# Walking a Nanobody Across an Arginine-Rich Helix

The target is an HTH marR-type domain-containing protein from Pseudomonadota; proteins of this family are typically transcription regulators that bind DNA. The binder is a nanobody, a single antibody domain that reaches its target mainly through three loops, CDR1 to CDR3. Nothing here was tested at the bench: the structures and the changes in binding alike are a model's predictions.

Target sequence: MPIRSKCACTRVRRAARVLTSLYDEALATTGLTIAQFALLRAVGRLETPNVSELAEEMALERSTLGRNVLVLQRMRLLDVTEGDDLRARRITMTTRAQRLVSSCLPKWEQAQRKVEARLGKEGVSTLFGLLERLEAVT

Starting nanobody: EVQLQESGGGLVQAGGSLRLSCAASGSIFGLIPDGWYRQAPGKQREVVAVILRDGDTAYVDSVKGRFTISRDNAKNTVYLQMNSLKPEDTAVYYCNVHDDRNLFFEEWGKGTLVTVSS

Modelled complex:
């Protein structure tokens, strides 16, 4: 068997690209990417986050998060309260976004089942435990 | 390797106009510059305008109606037309290559300074 890279970063990045394609394919008819779906789900979990809180949750730079919020606002999926102070601006899902996320859940679950079919239930559990340990290194 | 070069900044009186350009060189697998950001003195960098692959555009409220983003795909270049400039628009302006599918991937230019005097 060919030996792949021993670089943990390279291996994780390749796996992330493969999973991104799998989930984007499952969501293809919805108009959302997996990244957009995950961001909307995070807004729901945090309820009314500001840009900094949402960026921290997503592990993104604030300007990158701000770009994605602007795109979702243009798509009428997020509302942002107006104000000059970014800490005072709060982000909420629109009713349209709540309905869209709910309709996407079965498609997202289909992608989850494909991952489980490839790894097995114990394989998924092991993977998540290892990822948690990697994330704690920082 | 992708290199980004912003140009078109300078000193302008309030109410004036400037046009910024950002050209990309190198290969980025179909990704082109698609956004403008700015960093005012003492503040964090923030998004100003984006242009999507389908040509749709989005702007922060503070620049709507005054700024227009556009691009030339053949030249791998994005533009920002800035009209009715205000002193609050004073900042270093950056363009960026962003991948909507990989939010951790981005490449920044070196920036171009825009100064709007009252």
């Amino acid at each position: 068997m060919p030996i792949r890279s021993k670089c943990a970063c390279t291996r994780v990045r390749r796996a992330a690209r493969v999973l991104t394609s799998l989930y984007d394919e499952a969501l293809a008819t919805t108009g959302l990417t997996i990244a957009q779906f995950a961001l909307l789900r995070a807004v729901g979990r945090l309820e009314t986050p500001n840009v900094s809180e949402l960026a921290e949750e997503m592990a993104l730079e604030r300007s990158t998060l701000g770009r994605n919020v602007l795109v979702l606002q243009r798509m009428r999926l997020l509302d942002v309260t107006e104000g000059d102070d970014l800490r005072a601006r709060r982000i909420t899902m629109t009713t349209r976004a709540q309905r869209l996320v709910s309709s996407c859940l079965p498609k997202w679950e289909q992608a989850q089942r494909k991952v489980e079919a490839r790894l097995g239930k114990e394989g998924v559990s092991t993977l998540f435990g290892l990822l948690e340990r990697l994330e704690a290194v920082t | 390797e992708v290199q980004l070069q912003e140009s078109g900044g300078g000193l302008v009186q309030a109410g004036g106009s400037l046009r910024l350009s950002c050209a990309a060189s190198g290969s980025i697998f179909g990704l082109i510059p698609d956004g403008w950001y700015r960093q005012a003195p003492g503040k964090q960098r923030e998004v100003v305008a984006v242009i999507l692959r389908d040509g749709d555009t989005a702007y922060v409220d503070s620049v709507k109606g005054r700024f227009t983003i556009s691009r030339d795909n053949a030249k791998n270049t994005v533009y920002l037309q800035m009209n009715s400039l205000k002193p609050e628009d004073t900042a270093v302006y950056y363009c960026n290559v962003h991948d909507d599918r990989n939010l951790f991937f981005e490449e920044w230019g070196k920036g171009t300074l825009v100064t709007v005097s009252s």

Residues are numbered sequentially along each chain, not by an antibody scheme.

In the starting model, the nanobody lay along the target helix that runs from Arg62 to Met75. Binder Asp34 (CDR1) and Asp100 (CDR3) formed salt bridges with target Arg67, while Asp56 (CDR2) paired with target Arg74. Between these charges, binder Val47 and Val50 rested on Arg67, and Leu52 met target Val71. Farther along CDR3, Leu103 and Phe104 reached a nonpolar patch around target Ala35 and Leu60, and Glu106 hydrogen-bonded to target Thr64. One awkward spot was binder Asp61, which sat near target Glu82, a residue of the same charge.

Each design below altered one or two residues of the baseline, meaning the best design so far.

## His98→Val

Binder His98, in CDR3, lay against target Arg67. This replacement exchanged its aromatic ring for a small, nonpolar side chain.

Seemingly, the His98→Val variant's predicted affinity for the target was the same as the baseline's, so the baseline stayed as it was. Val98 made only slight contact with Arg67. The histidine's contact was perhaps worth little to begin with.

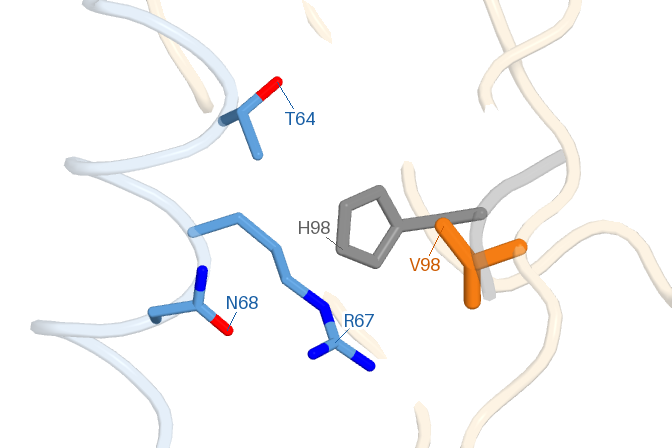
His98→Val in CDR3, with the old side chain in gray, the new one in orange and target residues Thr64, Arg67 and Asn68 in blue. The close-ups each come from a single predicted structure, whose polar contacts are dashed; the text goes by what most predictions agree on, which may be fewer bonds.

## Asp56→Met + Asp100→Glu

Two acidic residues changed together. Asp56, in CDR2, had a salt bridge with target Arg74, and Asp100, in CDR3, had one with target Arg67. Methionine is uncharged and nonpolar; glutamate keeps the negative charge on a longer side chain.

Asp56→Met + Asp100→Glu was, by prediction, a gain for binding, and the pair became the new baseline. Met56 now lay against Arg74, while Glu100 held no lasting contact with the target. Leu103 also let go of target Leu60. On paper two salt bridges had been lost, so the contacts don't explain the gain, and the pair can't show which replacement produced it.

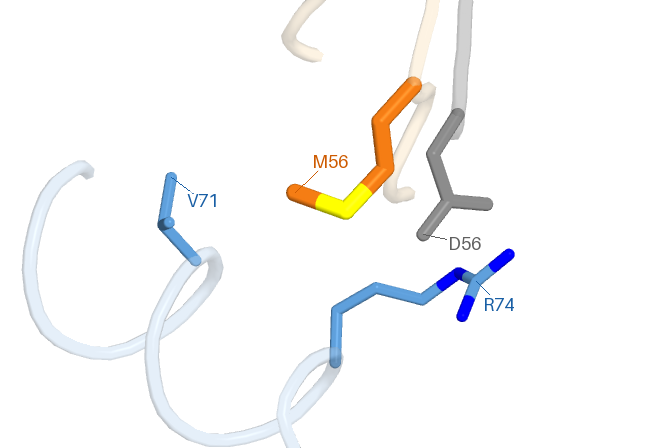
Asp56→Met in CDR2, shown with target residues Val71 and Arg74.

## Leu103→Asp

In the new baseline, CDR3 residue Leu103 nestled against target Thr20 and Ala35. The replacement put a negative charge in place of this greasy side chain.

Think of Leu103→Asp as a neutral edit for predicted binding; the baseline was kept. Asp103 shifted its contact to target Leu60, and binder Val47 lost its touch on target Gly66. The new contact may have offset the lost ones, though the model doesn't settle the matter.

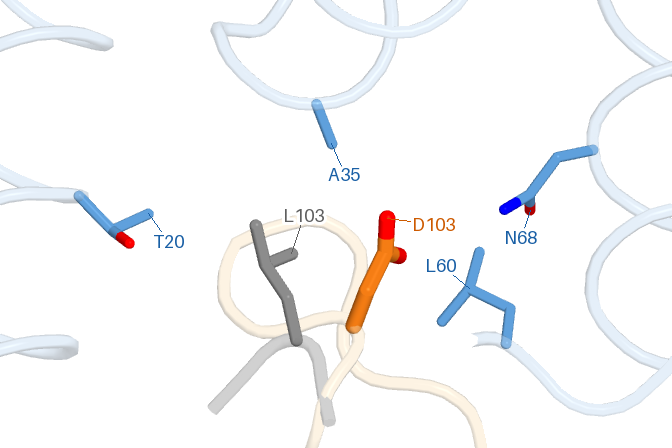
Leu103→Asp in CDR3, shown with target residues Thr20, Ala35, Leu60 and Asn68.

## Leu52→Phe + Leu103→His

Leu52, in CDR2, rested on target Val71, and Leu103 again touched Thr20 and Ala35. Here both leucines gave way to rings, a large nonpolar one at 52 and a more polar one at 103.

Seemingly, the Leu52→Phe + Leu103→His variant's affinity for the target was far lower than the baseline's, according to the model, and the baseline stood. The model found no placement it could trust, so there are no new contacts to interpret. Phenylalanine's bulk may have been hard to fit at 52, but the two replacements were never separated.

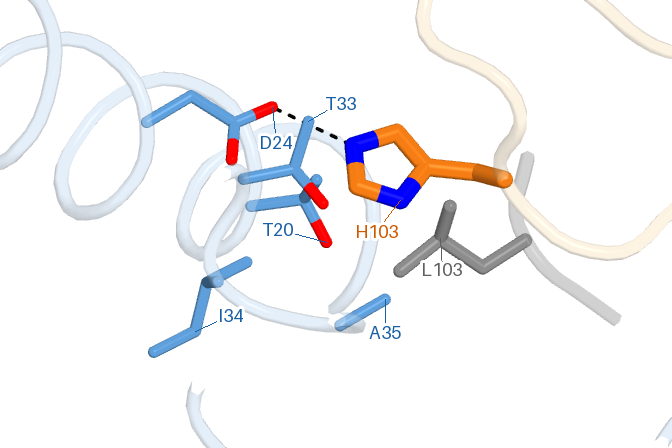
Leu103→His in CDR3, shown with target residues Thr20, Asp24, Thr33, Ile34 and Ala35.

## Asp34→Val + Leu52→Ile

Asp34, in CDR1, held a salt bridge with target Arg67, and Leu52 sat on target Val71. Valine removed the charge at 34; isoleucine kept position 52 nonpolar but changed its shape.

Asp34→Val + Leu52→Ile was predicted to be a loss for binding, and the baseline didn't change. Val34 had no stable partner on the target, and Ile52 only grazed Val71. Binder His98 gained a hydrogen bond to Arg67, and Tyr37 gained one to the backbone of target Ser63. However, Tyr37 and Val47 came away from Arg67, and Leu103 from Ala35. Losing the salt bridge is a likely contributor, though the isoleucine may share the blame.

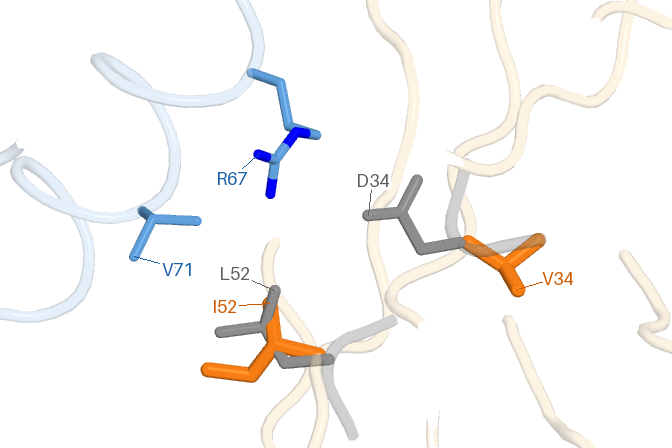
Asp34→Val and Leu52→Ile, shown with target residues Arg67 and Val71.

## Val50→Glu

Val50, in CDR2, pressed against target Arg67. The replacement set a longer, negatively charged side chain beside that positive one.

Think of Val50→Glu as a severe downgrade to predicted binding; the baseline remained in place. Opposite charges should attract, yet the model could not place this variant reliably. Perhaps this spot had too little room for a longer, charged side chain.

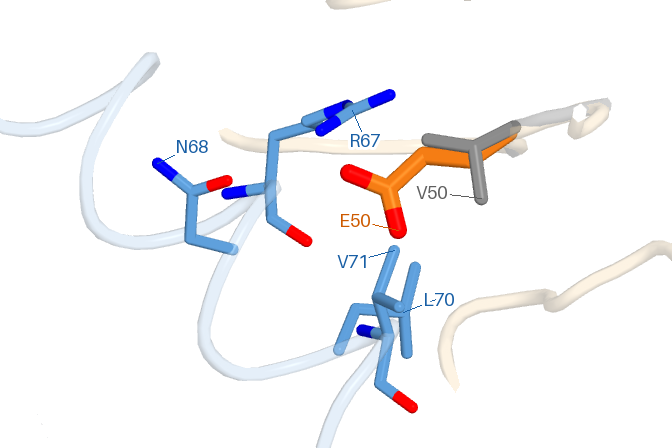
Val50→Glu, laid onto the earlier design's pose, with target residues Arg67, Asn68, Leu70 and Val71.

## Tyr59→Phe

Tyr59, at the end of CDR2, made only light contact with target Leu70. Phenylalanine has the same ring without the hydroxyl group.

Seemingly, the Tyr59→Phe variant's computed affinity for the target was the same as the baseline's, and the baseline was retained. Phe59 made the same light contact with Leu70. The hydroxyl had no modelled partner on the target, so its loss probably cost nothing.

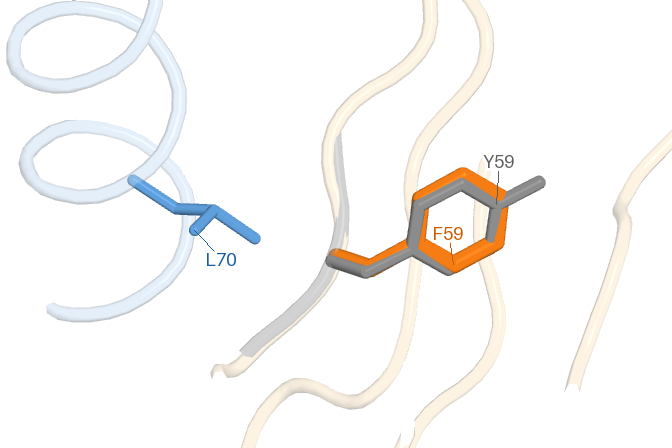
Tyr59→Phe at the edge of CDR2, shown with target residue Leu70.

## Met56→Arg

Met56, which had entered with Glu100, lay against target Arg74. The replacement gave this position a long side chain with a positive charge.

Met56→Arg was, in the model's estimate, a heavy loss for binding, and Met56 stayed in the baseline. No dependable placement emerged. The likely reason is repulsion, since the new arginine would have faced Arg74, which carries the same charge.

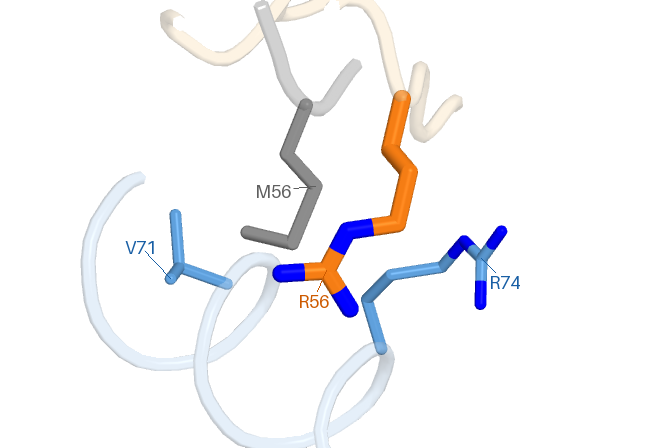
Met56→Arg in CDR2, shown with target residues Val71 and Arg74.

## Glu106→Arg

Glu106, near the end of CDR3, hydrogen-bonded to target Thr64 and lay against it, with the like-charged target Glu61 close by. The replacement reversed the charge at this position.

Think of Glu106→Arg as a major downgrade to predicted binding; the baseline was left alone. Arginine might have been expected to suit Glu61, but the model gave no trustworthy placement. Losing the glutamate's contacts with Thr64 may have mattered more.

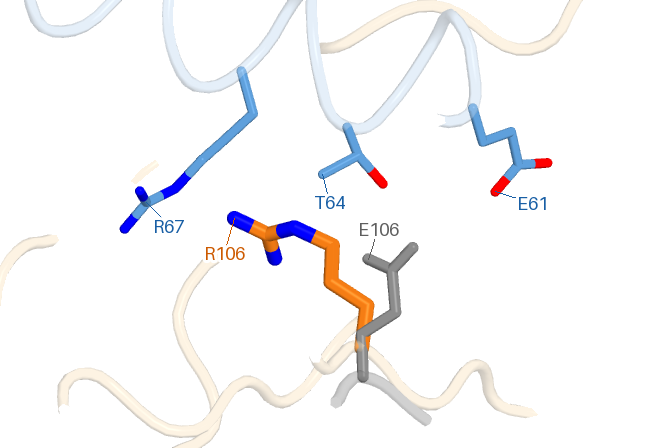
Glu106→Arg, laid onto the earlier design's pose, with target residues Glu61, Thr64 and Arg67.

## His98→Tyr

Position 98 came up again, with His98 still resting on target Arg67. Tyrosine offered a larger ring and a hydroxyl group.

Seemingly, the His98→Tyr variant's affinity for the target was higher than the baseline's, as the model predicts it, so Tyr98 joined the baseline. It touched both Thr64 and Arg67 and hydrogen-bonded to target Asn68. Nearby, Glu100 gained a hydrogen bond to target Thr33, while Leu103 lost contact with Ala35. The larger, still partly polar ring probably helped by reaching more of the helix.

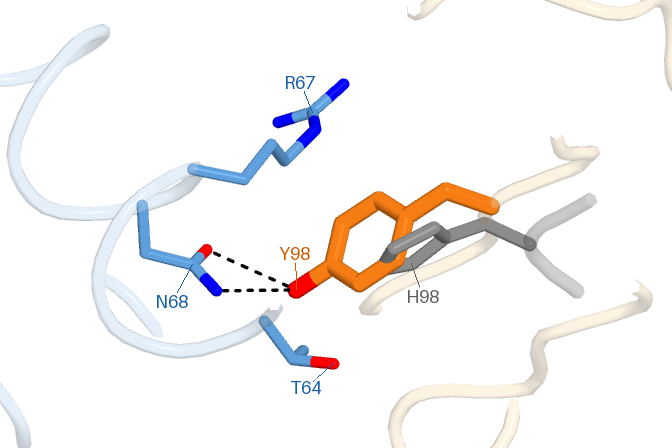
His98→Tyr in CDR3, shown with target residues Thr64, Arg67 and Asn68.

## Tyr98→Arg

Tyr98 now touched target Thr64 and Arg67 and hydrogen-bonded to Asn68. The replacement traded its neutral ring for a positively charged chain.

Tyr98→Arg was predicted to be a large loss for binding, and Tyr98 was kept. Arg98 hydrogen-bonded to Thr64 but lay against Arg67, a residue of like charge. Glu100 also lost its hydrogen bond to Thr33. Repulsion between the two arginines is the simplest explanation.

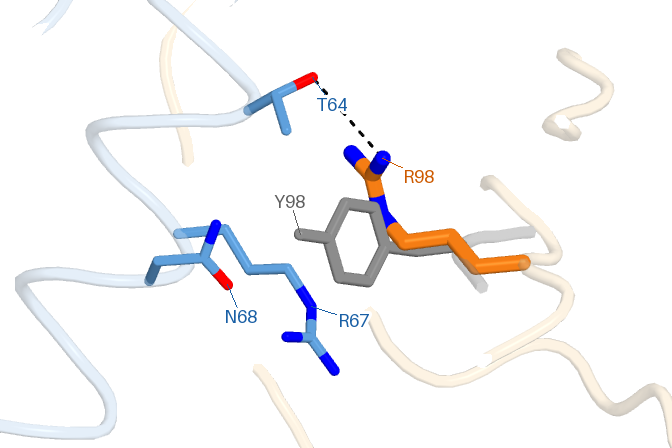
Tyr98→Arg in CDR3, shown with target residues Thr64, Arg67 and Asn68.

## Phe104→Tyr

Phe104, in CDR3, sat on target Ala35 and Leu60. Tyrosine kept the ring and added a hydroxyl group.

Think of Phe104→Tyr as an upgrade to predicted binding; it entered the baseline. Tyr104 kept both contacts and added one with target Thr64, while binder Arg101 settled against target Asp24. The added contact with Thr64 may account for part of the gain.

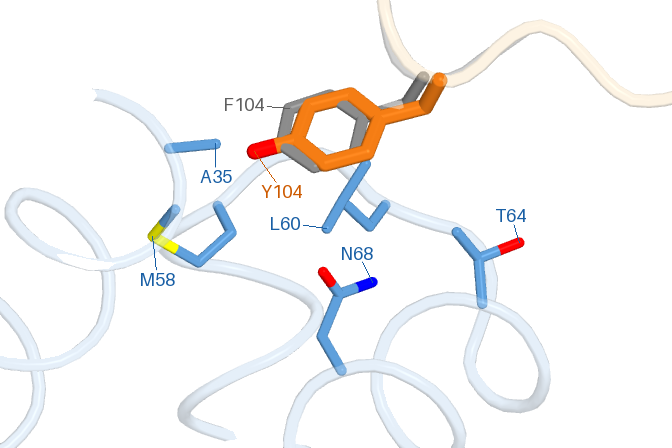
Phe104→Tyr in CDR3, shown with target residues Ala35, Met58, Leu60, Thr64 and Asn68.

## Val50→Arg

Val50 still lay against target Arg67. This time the replacement was long and positively charged.

Seemingly, the Val50→Arg variant's modelled affinity for the target was far lower than the baseline's, and Val50 remained. Again the model reached no reliable placement. Like charges would repel here, but glutamate had failed at this position too, so size and polarity probably matter as well.

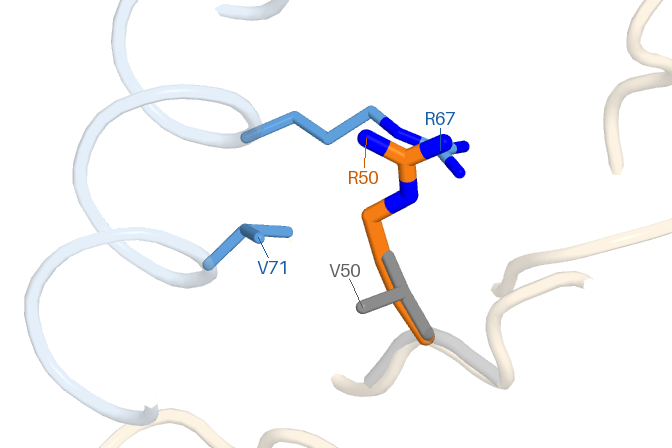
Val50→Arg, laid onto the earlier design's pose, with target residues Arg67 and Val71.

## Glu100→Tyr

By now Glu100 was hydrogen-bonded to target Thr33 and lay against Thr33 and Ala35. Tyrosine brought a bulky ring and no negative charge.

Glu100→Tyr was, on the model's reckoning, a large loss for binding, and the baseline kept Glu100. Tyr100 turned to Arg67, touching it and forming a hydrogen bond. Meanwhile Tyr98 lost its hydrogen bond to Asn68, and Arg101 lost its salt bridge with Asp24. The new contacts apparently did not make up for those losses.

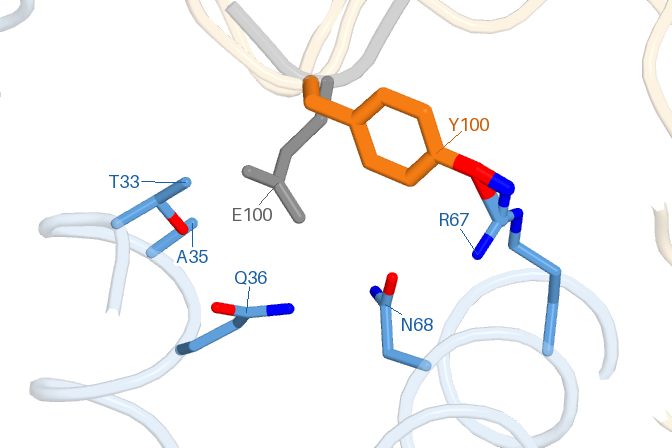
Glu100→Tyr in CDR3, shown with target residues Thr33, Ala35, Gln36, Arg67 and Asn68.

## Glu100→Leu

Glu100 had the same contacts with target Thr33 and Ala35. Leucine is smaller than tyrosine and wholly nonpolar.

Think of Glu100→Leu as a steep downgrade to predicted binding; the baseline held. The model offered no credible placement. A leucine side chain cannot form the hydrogen bond to Thr33, which may be part of the reason.

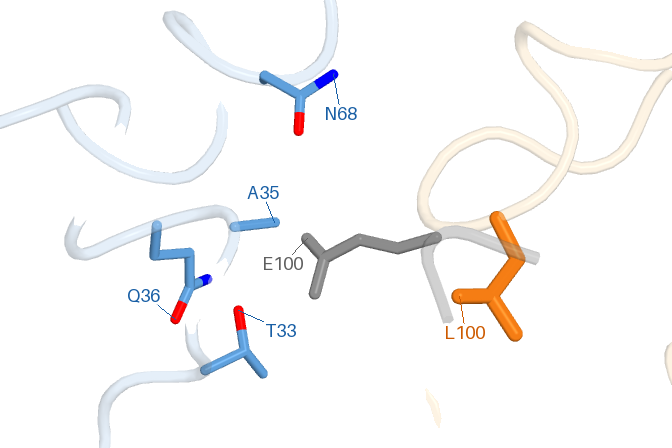
Glu100→Leu, laid onto the earlier design's pose, with target residues Thr33, Ala35, Gln36 and Asn68.

## The best design

The best design carried Asp56→Met, Asp100→Glu, His98→Tyr and Phe104→Tyr, and its predicted binding was far better than the starting nanobody's.

Final nanobody: EVQLQESGGGLVQAGGSLRLSCAASGSIFGLIPDGWYRQAPGKQREVVAVILRDGMTAYVDSVKGRFTISRDNAKNTVYLQMNSLKPEDTAVYYCNVYDERNLYFEEWGKGTLVTVSS

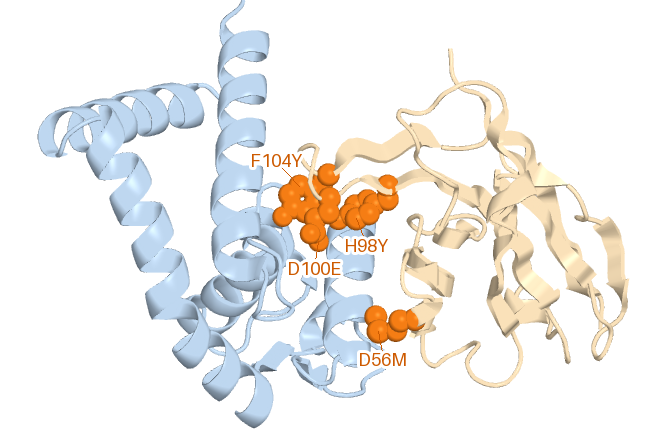
The whole final complex, with the target in pale blue, the binder in pale orange and the side chains that differ from the start as orange spheres.

## What this target wants from a binder

The predictions favor a binder that lies along the Arg62 to Met75 helix and treats its arginines with care. Position 50 calls for a compact, nonpolar side chain, since both glutamate and arginine failed there. Position 56 suits methionine against Arg74, though its gain came jointly with Glu100; arginine there was strongly disfavored.

In CDR3, position 98 wants tyrosine, which can reach Thr64, Arg67 and Asn68. Valine did no better than histidine, and arginine did far worse than tyrosine. Position 100 favors glutamate facing Thr33, position 104 favors tyrosine over phenylalanine, and position 106 favors glutamate beside Thr64 over arginine.

Other lessons are looser. Keeping Asp34 opposite Arg67 and Leu52 on Val71 looks prudent, but both were changed only alongside other residues. Position 103 tolerated aspartate, while histidine there was tried only with Phe52. The hydroxyl of Tyr59 seems dispensable.

Above all, the predictions advise against adding positive charge next to Arg67 or Arg74. They also warn that a negative charge is no cure-all: it seems to help only where the side chain has room and a suitable partner.